Engineer: The starting design is a 75-residue minibinder against an HD domain-containing protein from Saprospirales.

Target: MTSAELHDLLQPENPLEASFLEDAEFRRGLVWGVPRYGHPEGTIWAHIIEVNENIDRLPIDEETRATLRIICWVHDTFKHIEDKSSPRDWTKHHGVYARNFLARYLDDELLLNVVELHDEAYYCWRLEHLYNRLGEGEARLQELREKVGEYWQLYYLFFKCDTSTGDKNPAPLVWFEETMPDIEVMHFVEDPGVLTRQ

Binder: VSTIKFSGSEEELQEFLRALREALARGDERDMAAIMEDFASNSPDWSDSTMDFIDELEDAFDDGDNDALLRLANQ

Predicted complex (target, then binder):
């Protein structure tokens, strides 16, 4: 797909978002992926559209919305270069590549941590409930909370939007909302045109 | 004599990997998903290195990274 076609599909809303599309490696990442079990949308650019639709269904202010869109643009866009070796090398995780890309544009360390660790809550659920390592997933989730600090509510909102795509299992989100009493649980609205700004 | 079978024996792991390789060779994504879900849901108290390996398999499957999945499944 051409840069112009990606621009028309993804509709960047400000100069920062538009600048991501100027990067050739970022554009290669956007077109990666195929339709598959649990992810009928297939490609990264299609996933970004789905997540942005979910963001627009949250009753949030414009600053929060703009920040969630930035996370959305970058979070999965480097999966095409992720190294899935055993033993795992976390320095080659797509979250680290996404963090390093965004760091070229801004200095907000906690936001960069949110981007790097965007899959961590899912990994915590997997450890606790899929692998039956009881207490270990919860402990890891508390470590995540410390790493993202005051952006914990922002992290939650992104996790909610990201996990509510395709045919994804809702159990990780349900567990997160039930386990972490220090978040404001939000619900998607049906029509973003009727949202009351908060 | 009664033998207590610990979950996560090497035999169970190799049977899982064989079933996964066969489903992958057929391109049967629904069967791959069922095999992965069943194994993960019944995962034993594996060593940390084995859990890391299973974790990489789960990530490769979730991403649709069939080259990685095949490489891992042939271990």
């Amino acid at each position: 797909m051409t840069s112009a076609e990606l621009h028309d599909l993804l509709q960047p809303e400000n100069p920062l978002e538009a600048s991501f599309l100027e990067d050739a490696e970022f554009r290669r990442g956007l077109v990666w992926g195929v339709p598959r079990y649990g992810h009928p949308e297939g490609t990264i650019w299609a996933h970004i559209i789905e997540v942005n639709e979910n963001i627009d269904r949250l009753p949030i202010d414009e600053e929060t919305r703009a920040t969630l869109r930035i996370i959305c643009w970058v979070h999965d866009t480097f999966k095409h270069i992720e190294d899935k070796s055993s033993p795992r090398d976390w320095t080659k995780h797509h979250g680290v590549y996404a963090r390093n890309f965004l760091a070229r544009y801004l200095d907000d360390e906690l936001l960069l941590n949110v981007v790097e660790l965007h899959d961590e809550a899912y990994y915590c659920w997997r450890l606790e409930h899929l692998y039956n390592r009881l207490g270990e997933g919860e402990a890891r989730l508390q470590e995540l909370r410390e790493k993202v600090g005051e952006y914990w509510q922002l992290y939650y909102l992104f996790f909610k939007c990201d996990t509510s795509t395709g045919d994804k299992n809702p159990a990780p989100l349900v567990w997160f909302e039930e386990t972490m009493p220090d978040i404001e649980v939000m619900h998607f609205v049906e029509d973003p045109g009727v949202l009351t700004r908060q | 004599v009664s033998t207590i079978k610990f979950s996560g024996s090497e035999e169970e792991l190799q049977e899982f990997l064989r079933a996964l390789r066969e489903a992958l060779a057929r391109g049967d994504e629904r069967d791959m998903a069922a095999i992965m879900e069943d194994f993960a849901s019944n995962s034993p108290d594996w060593s940390d290195s084995t859990m890391d390996f299973i974790d990489e398999l789960e990530d490769a499957f979730d991403d649709g990274d069939n080259d990685a999945l095949l490489r891992l499944a042939n271990q």

How does it sit?

Analyst: Every structure and outcome here is a computed view of the interface, with nothing measured at the bench. The binder's acidic helix 3 faces basic target residues: D55, E56 and D59 pair with target R88 or R126, and D63 with target K79 and K84. Helix 2 rests against target R36, Y37 and L130, while helix 4 meets K84.

Engineer: What do the substitutions E29→F, A33→I, F53→A and R71→Q do together?

Analyst: The old residues touch target R36, Y37, S86 (faintly) and the K84 backbone, respectively. The variant comes out far behind in the prediction. It has no reliable placement, and no single substitution can be blamed.

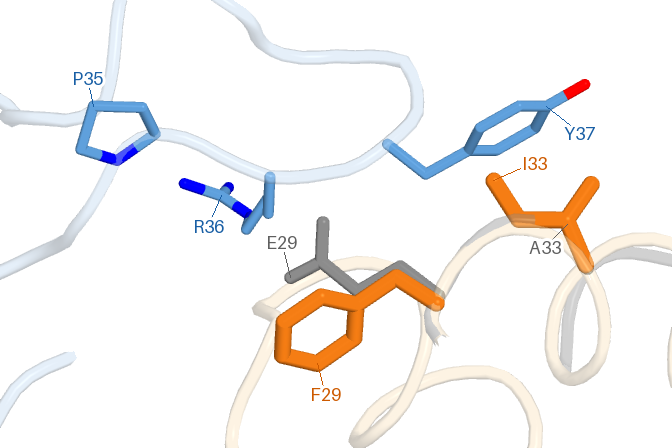
E29→F and A33→I overlaid on the earlier pose near target R36 and Y37, with old side chains gray, new ones orange and target residues blue. Each close-up shows one of several predicted models, with close polar atoms joined by dashes; the description keeps to bonds found in a majority of the models.

Engineer: And D63→N alone?

Analyst: Besides pairing with target K79 and K84, D63 makes a backbone hydrogen bond to target R36 and lies near acidic E82. The modelled interface deteriorates sharply, leaving no dependable pose. Asparagine is similar in size but neutral, so attraction to the lysines probably outweighs repulsion from E82.

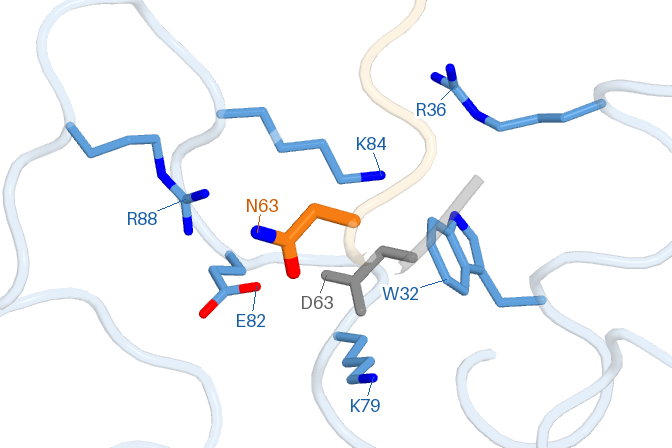
D63→N among target R36, K79, E82 and K84.

Engineer: What about W46→L, in a loop?

Analyst: W46 only grazes target R133. This comes out ahead in the prediction and becomes the parent sequence, the base for further substitutions. Leucine also just grazes R133, but binder E29, M51 and F53 gain packing against target Y37, L127 and S86, respectively, while E58 loses its packing on target R126. Local contacts don't explain the gain; perhaps a smaller residue lets the helices settle differently.

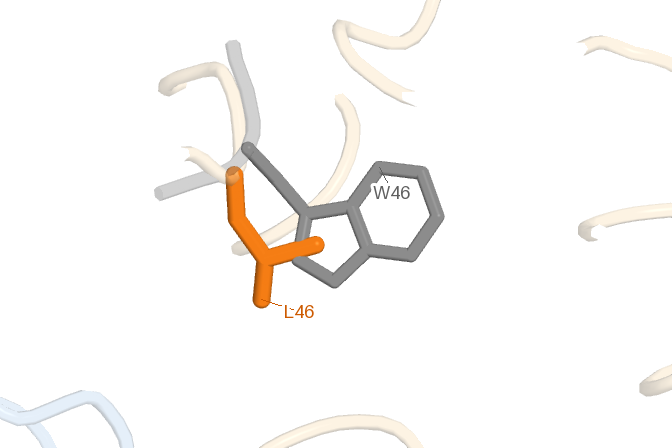
W46→L in the binder.

Engineer: How does L72→N fare?

Analyst: L72, in helix 4, leans on target S85. The modelled interface deteriorates. Asparagine hydrogen-bonds to the target K84 backbone, but binder D59 loses target Y123. The new bond may be poor compensation for leucine's nonpolar packing.

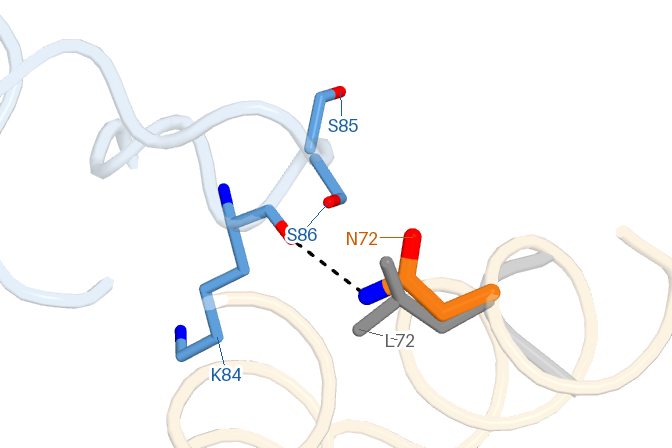
L72→N beside target K84, S85 and S86.

Engineer: Take M51→F, D52→E, F53→N and R71→Y.

Analyst: M51 lies against target L127, Y131 and R133, and F53 against target S86; D52 and R71 bond to the target backbone at R88 and K84. The set is predicted to impair binding severely. Without a credible pose, the cause stays unresolved.

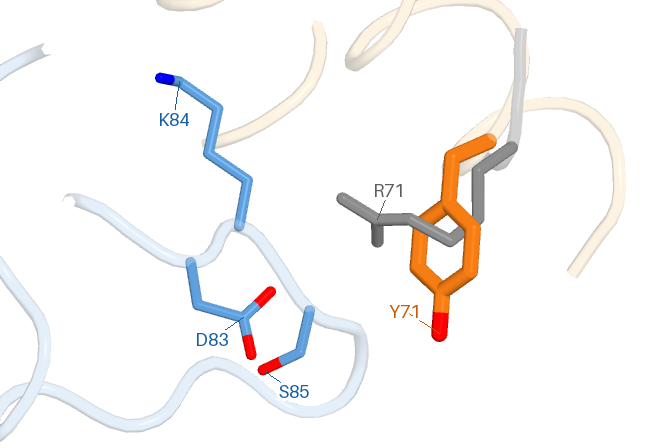
R71→Y overlaid on the earlier pose near target D83, K84 and S85.

Engineer: What of M51→L, D55→P, E56→K and D59→E, all in helix 3?

Analyst: M51 packs as just described. The acids all pair with target R88, and D55 and D59 also with target R126. This round falls far behind in the prediction, with no trustworthy pose. Proline may disrupt the helix and lysine may repel R88, though neither is tested alone.

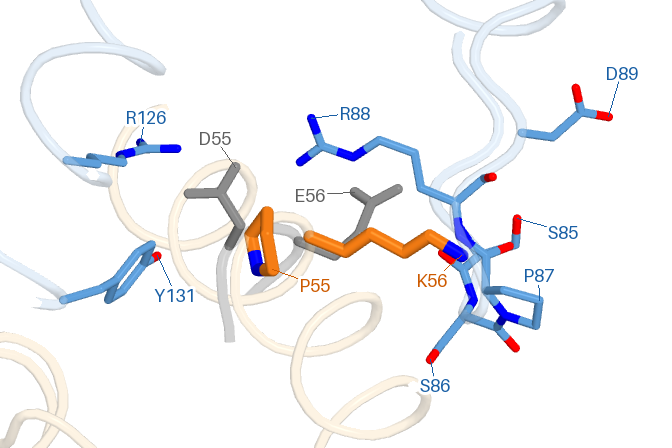
D55→P and E56→K overlaid on the earlier pose near target R88, R126 and Y131.

Engineer: And A33→S, A40→G, E58→R and A68→P?

Analyst: A33 touches target Y37, A40 target L130 and Y131, and A68 target K84; E58 skims target R126, L130 and Y131. The combination is predicted to impair binding. S33 keeps its contact and R58 hydrogen-bonds to target Y131, but G40 hardly reaches the target and P68 loses steady contact. Lost packing or less stable helices could be responsible.

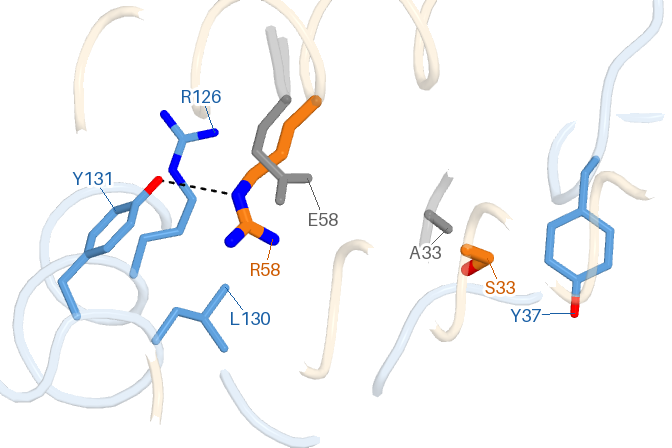
E58→R and A33→S with target Y37, R126, L130 and Y131.

Engineer: What does D52→E do by itself?

Analyst: D52 hydrogen-bonds to the target R88 backbone. The prediction is essentially unchanged, and the parent sequence stays. Glutamate finds no lasting contact, suggesting that bond is dispensable.

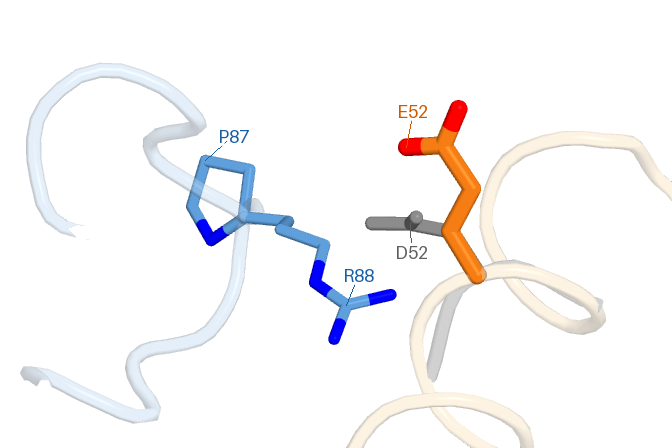
D52→E near target P87 and R88.

Engineer: How about E29→I, S41→Y, E56→D and L72→Y?

Analyst: E29 contacts target R36 and Y37, and S41 brushes target L130 and N132. E56 spans target K84, S85 and R88, and L72 meets target S85. The modelled interface deteriorates badly. Both tyrosines add hydrogen bonds, but I29 retains only packing on target Y37, and the shorter D56 reaches only target R88. Binder D59 also loses its bond to target Y123. The losses plausibly outweigh the additions.

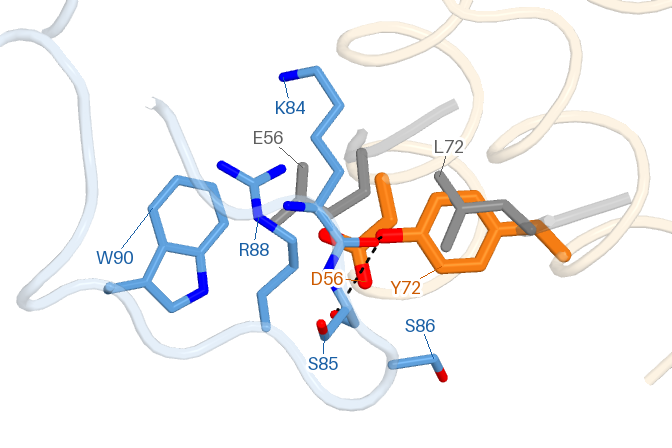
E56→D and L72→Y beside target K84, S85, S86 and R88.

Engineer: And I54→F?

Analyst: I54 scarcely reaches target Y131. The variant finishes about level in the prediction and is not kept. Phenylalanine does pack against Y131, and binder E58 against target R126, apparently with little net benefit.

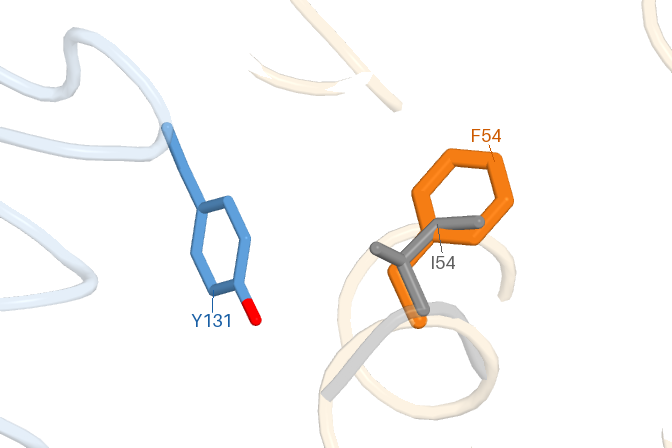
I54→F beside target Y131.

Engineer: Suppose D52→E and I54→F come with S41→R and E58→L.

Analyst: D52 has its bond to the target R88 backbone; the others lightly touch the target's R126 to N132 stretch. The modelled interface improves, making this the parent sequence. E52, F54 and L58 rest on target R88, Y131 and R126, respectively, while R41 has no steady partner. Leucine may suit the hydrocarbon part of R126. Since D52→E and I54→F are each neutral alone, the gain presumably needs the other substitutions or the combination.

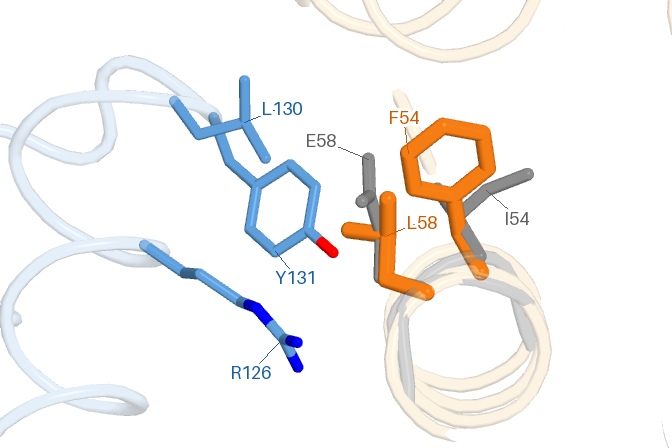
E58→L and I54→F with target R126, L130 and Y131.

Engineer: What happens with E29→Q, M51→I, D55→N and A68→Q?

Analyst: E29 touches target R36 and Y37; M51, target L127, Y131 and R133; D55, target R126 and Y131; and A68, target K84. These substitutions are predicted to improve binding and join the parent sequence. Q29 preserves its contacts, and I51 gives up target L127. N55 trades a salt bridge for a hydrogen bond to target R126, still bonds to Y131 and adds packing on Y123. Q68 hydrogen-bonds to the target K84 backbone. The added hydrogen bonding may help, but no substitution can be credited individually.

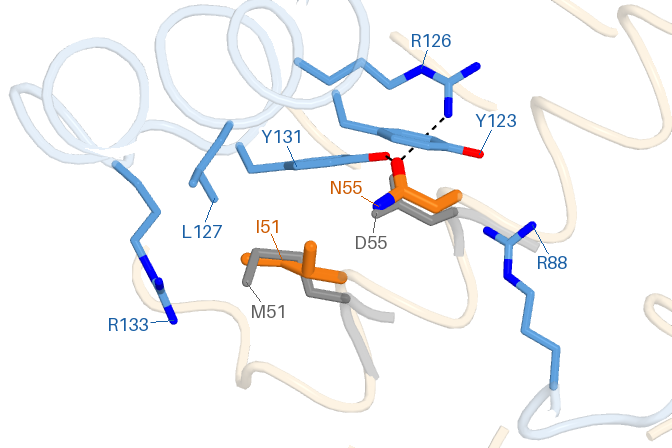
D55→N and M51→I among target Y123, R126, L127, Y131 and R133.

Engineer: Then A40→Q, I51→M, E52→L and D63→E?

Analyst: A40 sits against target L130 and Y131, and I51 against target Y131 and R133. E52 now pairs with target R88, and D63 with target K79 while touching W32. The variant lands far behind in the prediction. M51 regains target L127, but Q40 loses target Y131, L52 cannot form a salt bridge, and E63 leaves target W32 and switches its charge pairing to K84. Disturbed charge pairing is one possible cause.

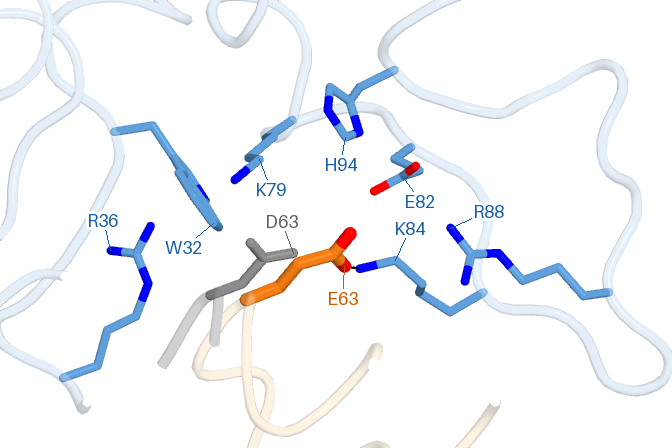
D63→E among target W32, K79, E82 and K84.

Engineer: And D63→E with L46→I, L58→R and Q75→G?

Analyst: D63 contacts target W32 and K79, L46 now makes a backbone hydrogen bond to target R133, L58 rests on target R126, and Q75 grazes target S86. The modelled interface deteriorates greatly. E63 keeps target K79 but loses W32, I46 loses the backbone bond, and G75 has no stable contact. R58 puts positive charge against target R126, which may be unfavorable, though the effects cannot be separated.

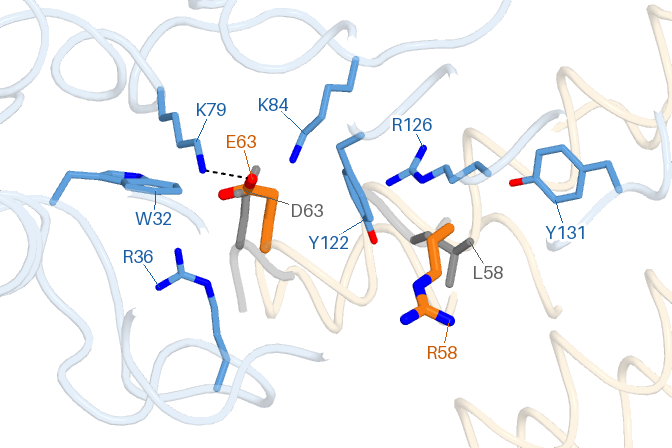
D63→E and L58→R with target W32, K79 and R126.

Engineer: What about A40→S alone?

Analyst: A40, in helix 2, nestles against target L130 and Y131. Serine comes out behind in the prediction. It keeps only L130, and neighboring binder R41 loses the contacts it now has with target L130 and N132. Glycine and glutamine also lose packing on Y131, suggesting that a small nonpolar side chain fits best.

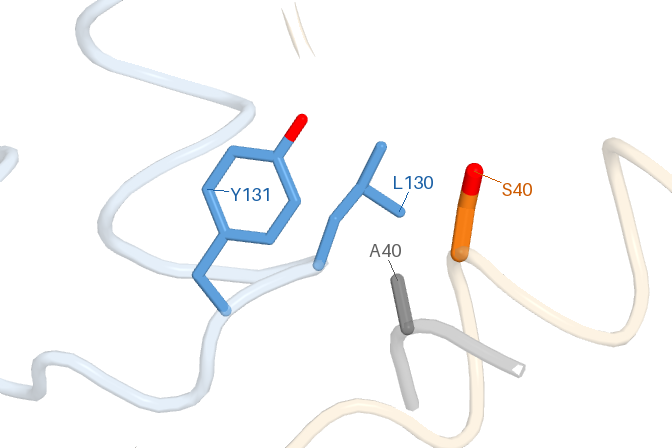
A40→S beside target L130 and Y131.

Engineer: Which design is best overall?

Analyst: The parent sequence from round twelve, carrying E29→Q, S41→R, W46→L, M51→I, D52→E, I54→F, D55→N, E58→L and A68→Q. Its interface is confidently modelled, and it comes out far ahead of the start in the prediction.

Its sequence: VSTIKFSGSEEELQEFLRALREALARGDQRDMAAIMEDFARNSPDLSDSTIEFFNELLDAFDDGDNDQLLRLANQ

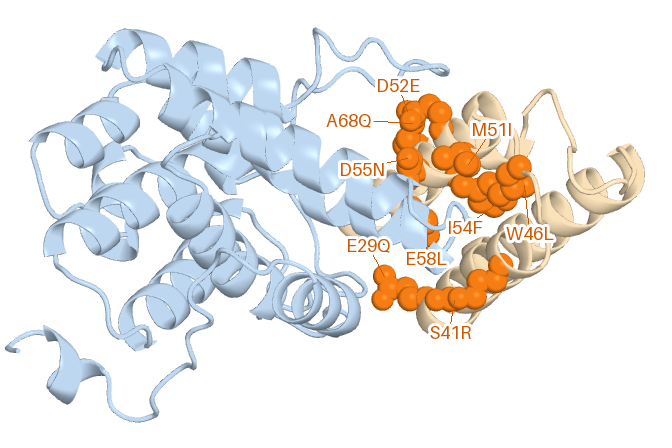
The final complex, with the target pale blue, the binder pale orange and side chains that differ from the start as orange spheres.

Engineer: So what does this target want from a binder?

Analyst: The predictions favor an acidic helix 3, with D48 facing target R133, E52 and D59 facing target R88, and D59 and D62 facing target R126. Aspartate at binder position 63, beside target K79, has the clearest support.

They also favor nonpolar packing around target R126, L130 and Y131, supplied by binder A40, I51, F54 and L58, and leucine over tryptophan in the loop at 46. Hydrogen-bonding amides suit binder positions 29, 55 and 68, although these, like the choices at 51, 52, 54 and 58, show gains only in combinations.

They disfavor neutralizing binder D63 or making A40 or L72 polar. Less certainly, because the evidence comes from grouped substitutions, they argue against lengthening D63, putting proline in the binder's helices, or placing positive side chains opposite target R88 and R126.